# Side chains at the interface of a minibinder and a DUF4097 protein

The target is a DUF4097 domain-containing protein from Streptomyces, possibly a single domain of it: MPTFDTAKPVYASVILEVGTVRITASDRADTVVDVRPSTESRPADVRAAERTLVEYANGRLLVKGPKERSLFGRGSSVDVEIALPEGSHIDVTTSVADFGAAGRVGECEVKTSAGDVRVEWAGSARLHTGHGQVVVDRAEGPVDVTTASGGVQLGEIGGAAVIKNSNGPTEVGEVVGDLRVQASNGTITVGRALSDVSIRTANGAVEVGEVVRGGVVLETGIGRIDIGVREGTAAWLDVRTKAGTVRQALGTSEGPGDSGETVQVRGRTGAGDIVIHRV

The starting design is a minibinder of 91 residues: GKKIVSYTDDDGNKIEVEFDENGDIDKLKVDRKSGTREYKDEDEEDYFDDEAQDVEQEYYWALHYANDRGDEQALQGILRDMLRYFNKNIN

The site consists mostly of loops. One target loop runs from E68 to G75 and presents the hydrophobic L71 and F72 between the positively charged R69 and R74. Nearby, target V18, S95, V96, S113, A114 and G115 form a surface of small residues, accompanied by the acidic E17, D98 and D116. The binder lays helix 1 across both regions, reaches target F72 and R74 with its loops, and meets target H131 with helix 2.

All structures and outcomes here come from a model that predicts structure, and no binding has been measured. Each mutant is made from, and compared with, the best design so far, called the baseline.

## The middle of helix 1

The first mutant combines D41P, W61Y and G77A, and its predicted binding is about the same. Binder W61 lies against target E17, V18, R74, G75, S95 and V96 and hydrogen-bonds to the backbone of G73. Tyrosine keeps those neighbours and bonds to target E17 instead, which suggests that another aromatic ring can fill this space. Binder P41 still touches target F72, and A77 only grazes the target. The starting design remains the baseline.

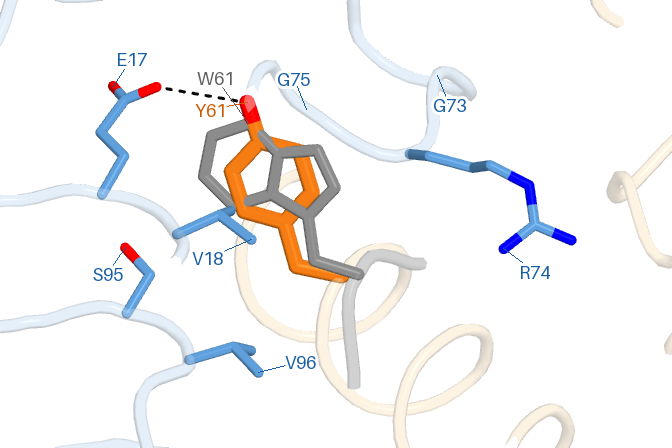
Binder W61Y among target E17, V18, G73, R74, G75, S95 and V96, with the old side chain in gray, the new one in orange and target residues in blue. Each close-up shows one of several predicted models, with close polar atoms joined by dashes; the text follows the consensus of the predictions, so the two can differ.

With K27W, E58Y and H64F, the design is far less likely to bind, by the model. In the baseline, binder E58 hydrogen-bonds to target S95 and S113, binder H64 rests on target R74, and binder K27 only brushes target F72. The mutant cannot be placed reliably on the target, so its contacts are unknown. Replacing a carboxylate suited to serine hydroxyls with a bulky ring may be costly, but no single substitution can be blamed. None is kept.

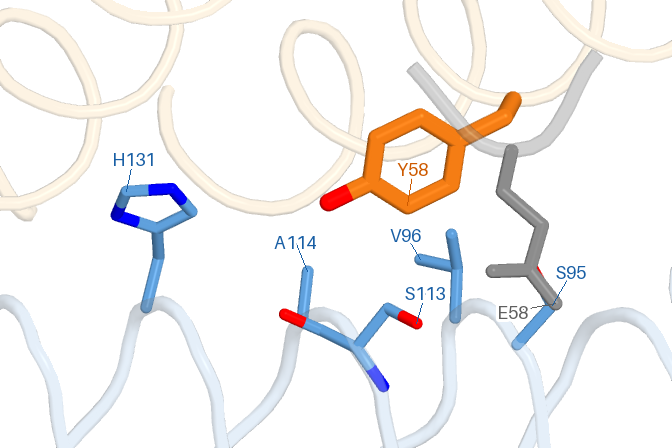
Binder E58Y beside target S95, V96, S113, A114 and H131.

W61T alone makes a far poorer predicted binder and is set aside. Again the model finds no dependable arrangement of the complex. Threonine is short and branched, and probably cannot span the gap between target V18, V96 and the R74 loop as tryptophan and tyrosine do.

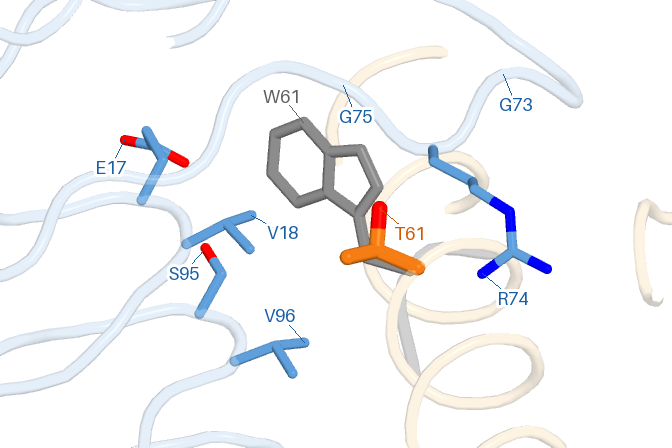
Binder W61T with target E17, V18, G73 to G75, S95 and V96.

## The C-terminal half of helix 1 and its neighbours

On substituting D68Y, computed binding goes down sharply. Binder D68 forms a salt bridge with target R74, whereas the neutral tyrosine finds no lasting partner. Target R74 also loses its salt bridge to binder D24 and its hydrogen bond to the backbone of binder G23. The aspartate may therefore hold the arginine where the binder's loop can reach it. D68 stays.

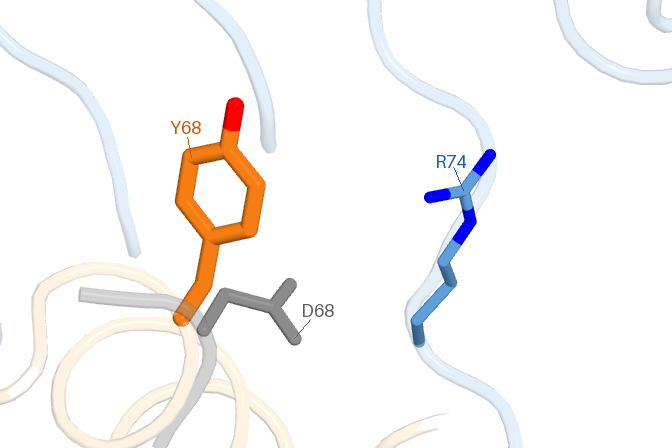
Binder D68Y and target R74.

The Y65A mutant is expected to be a much weaker binder. Binder Y65 covers target V96, A114 and G115 and hydrogen-bonds to target D98, while alanine scarcely reaches V96. The salt bridge from binder R69 to target D116 disappears too. Tyrosine, which is retained, seems to suit this spot by offering both a flat face for small residues and a hydroxyl for the nearby acid.

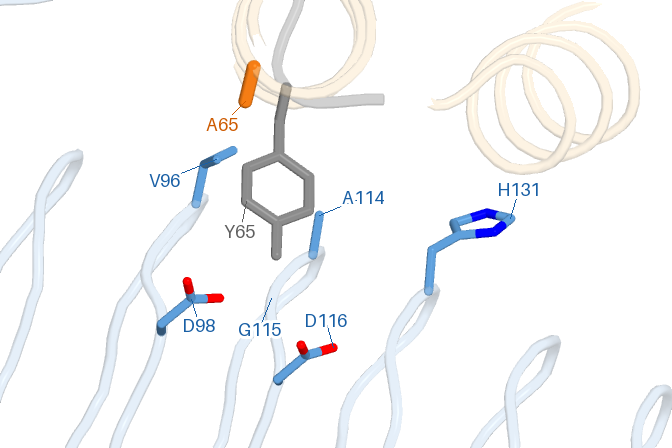
Binder Y65A near target V96, D98, A114, G115, D116 and H131.

When W61T is paired with A74Q, predicted binding is far weaker. Of the target residues that surround the tryptophan, binder T61 keeps only V96. On helix 2, Q74 now lies against target H131 and hydrogen-bonds to its backbone. Since W61T alone causes a large predicted loss, the added contact apparently cannot make up for the missing ring. The baseline is unchanged.

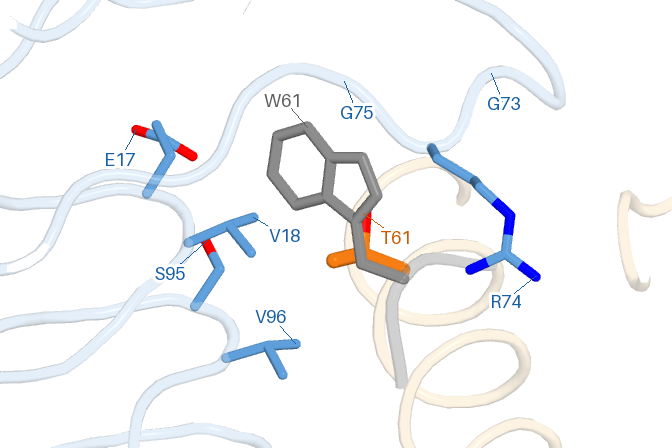
Binder W61T, in the mutant that also carries A74Q, with target E17, V18, G73 to G75, S95 and V96.

## Along target R69, L71 and F72

D50Q leaves computed binding essentially level. Binder D50 touches target R69 and forms a salt bridge with it, while glutamine makes no consistent contact. This ion pair seems to contribute little, perhaps because water competes well for both charges. The substitution is not carried forward.

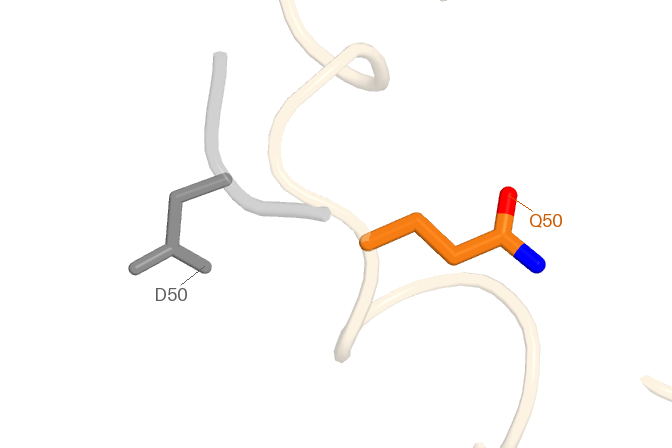
Binder D50Q, with the old binder overlaid on the new pose and no target residue near enough to draw.

E56I gives a better predicted binder. The glutamate has no stable partner on the target, but isoleucine settles against target L71. Next door, binder Q57 gains contact with target S70 and a hydrogen bond to the backbone of target E68. A nonpolar side chain plausibly shelters the leucine from water and helps seat this loop on helix 1. This mutant becomes the baseline.

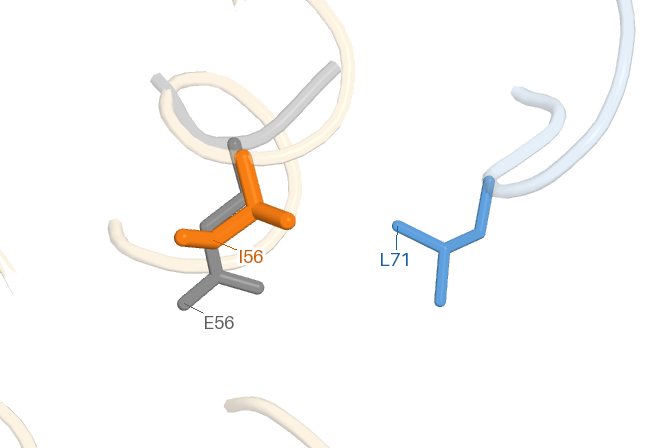
Binder E56I and target L71.

Adding D26E and Y60M makes the design more likely to bind, by the model. Binder Y60 touches target L71 and F72, whereas methionine keeps only F72. Binder Q57 shifts its packing from target R69 and S70 to L71, and binder residue 26 only skims target F72 in either form. A flexible methionine may let the loop fit more comfortably, though the contacts neither explain the gain clearly nor separate the substitutions. Both enter the baseline.

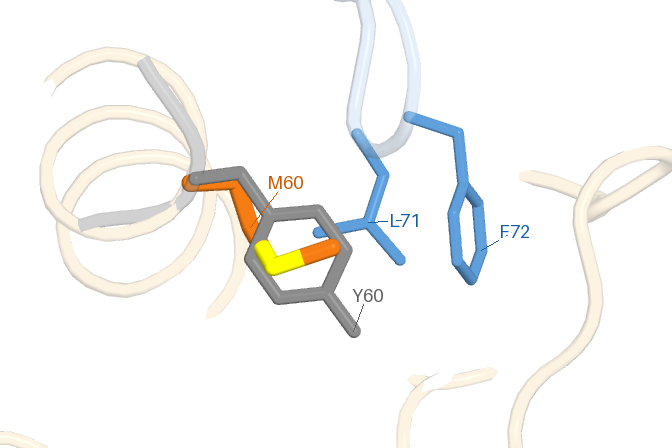
Binder Y60M beside target L71 and F72.

## Across the face of helix 1

Together, D41L, H64W and Y65L send computed binding steeply down. Binder L41 still meets target F72, and W64 still meets target R74, but that arginine loses its bonds to binder N22, G23 and D68. Binder L65 retains target V96 while giving up A114, G115 and the hydrogen bond to D98. These losses resemble those seen with D68Y and Y65A, so either region could be responsible. All three substitutions are dropped.

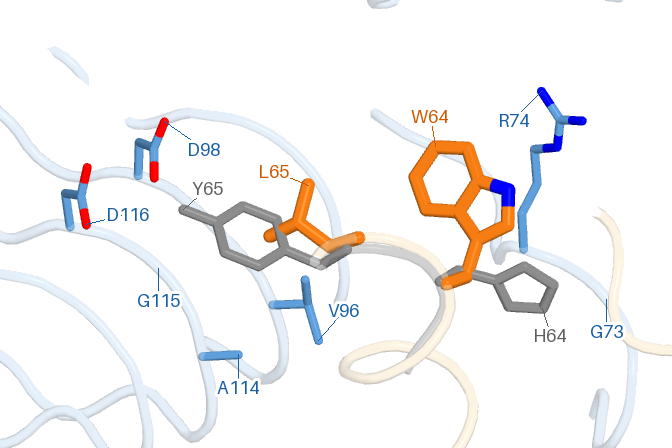
Binder Y65L and H64W with target G73, R74, V96, D98, A114, G115 and D116.

A mutant carrying D41G, I56F and A62L is expected to be a weaker binder. Binder G41 and F56 make only glancing contact with target F72 and L71, respectively, where the old side chains pack. Binder L62 reaches target S113 and A114 more fully than alanine does, but binder E58 stops packing against that serine, and binder Y65 loses its hydrogen bond to target D98. Crowding by the leucine and a looser hold on the hydrophobic loop are both possible causes. The baseline stands.

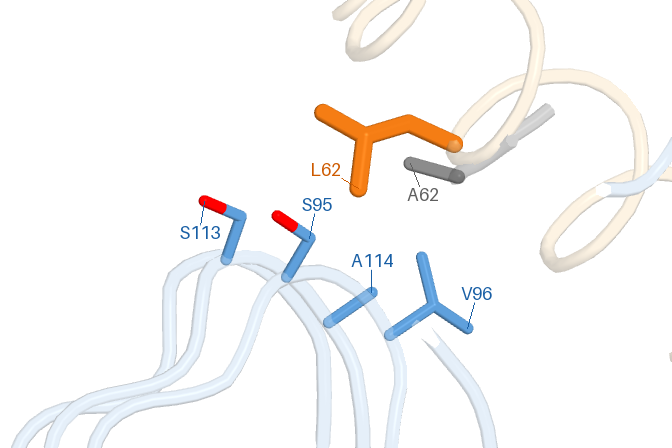
Binder A62L near target S95, V96, S113 and A114.

## Helix 2 and the edges of the site

Predicted binding is weaker with D24Q, R69H and I78E. Binder Q24 gives up the salt bridge to target R74, and binder H69 loses those that the arginine makes to target D98 and D116 in this baseline. Binder E78 touches target H131, as isoleucine does. Although binder W61 and H64 gain hydrogen bonds to the target backbone at S70 and F72, the lost charge pairing may outweigh them. The individual effects are unresolved, and the mutant is not kept.

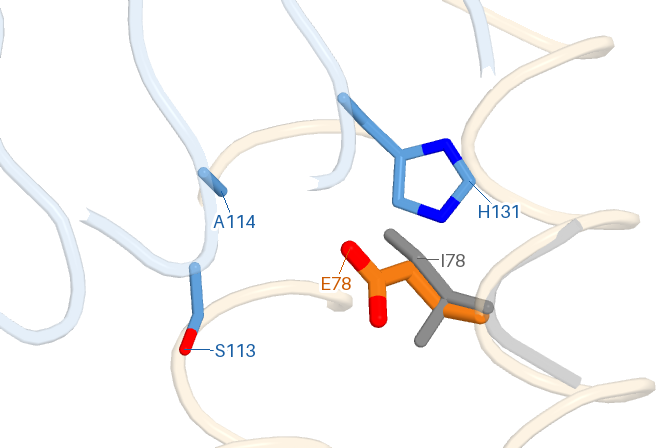
Binder I78E with target S113, A114 and H131.

With R37K, D41A and A74M, computed binding goes up. Binder M74 rests against target H131, which alanine hardly reaches. Binder A41 preserves the contact with target F72, and residue 37 has no regular target partner before or after. Elsewhere, binder M60 picks up target L71, and binder H64 hydrogen-bonds to the backbone of target F72. The extra packing is a reasonable explanation, but the credit belongs to the group, which joins the baseline.

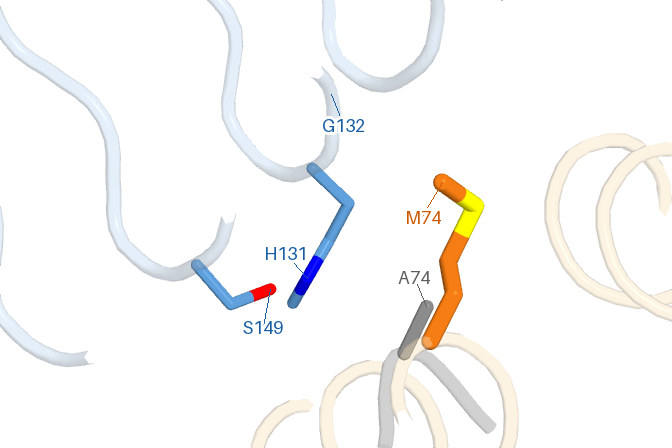
Binder A74M near target H131, G132 and S149.

The combination of Y47L, Q53F and M82F is about as likely to bind as the baseline, by the model. Binder F53 keeps the glutamine's contacts with target R69 and L71 and adds S70. Binder residue 47 remains marginal, and residue 82 has no settled contact in either form. Binder D54 gains a salt bridge to target R69, while binder H64 loses its bond to target F72. These changes may cancel or may simply be small, and the substitutions are not adopted.

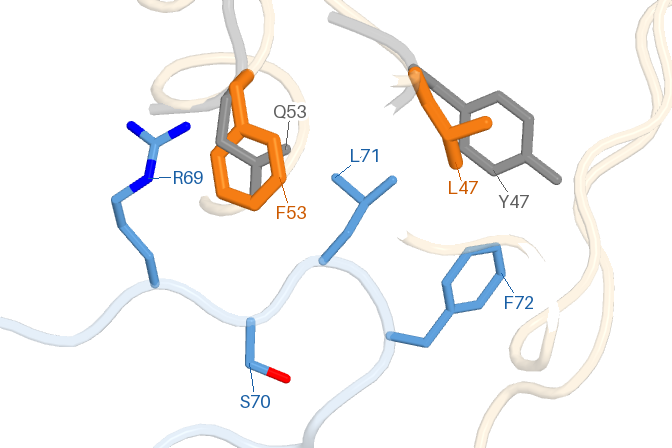
Binder Q53F and Y47L alongside target R69, S70, L71 and F72.

## The interface as a whole

The best design overall carries D26E, R37K, D41A, E56I, Y60M and A74M, and it is a far better predicted binder than the start, with a confidently modelled interface.

Its sequence is: GKKIVSYTDDDGNKIEVEFDENGDIEKLKVDRKSGTKEYKAEDEEDYFDDEAQDVIQEYMWALHYANDRGDEQMLQGILRDMLRYFNKNIN

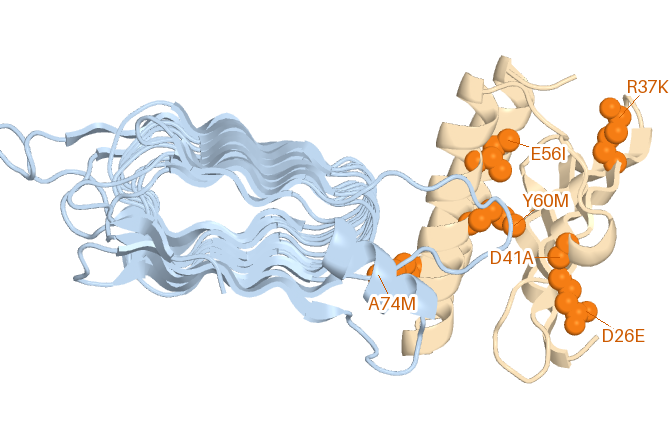
The whole final complex, with the target in pale blue, the binder in pale orange and the side chains that differ from the start as orange spheres.

The predictions favor an aromatic centre on binder helix 1. Position 61 needs a large ring, tryptophan or apparently tyrosine, between target V18, V96 and the R74 loop. Position 65 does best with tyrosine, which covers target V96, A114 and G115 and bonds to D98. Beside them, the model prefers binder D68 paired with target R74, supported by binder D24 and the adjoining backbone. Binder E58, H64 and R69 also look worth keeping, although they are changed only in combinations.

Around this centre, the predictions favor nonpolar packing: isoleucine at binder position 56 against target L71 and, on evidence from grouped substitutions, methionines at 60 and 74 against target F72 and H131. Binder positions 41, 50 and 53 appear more tolerant. The changes to avoid, by the model, are small or aliphatic side chains in place of the rings at 61 and 65, loss of the acidic partners of target R74, and added bulk that comes at the expense of existing hydrogen bonds.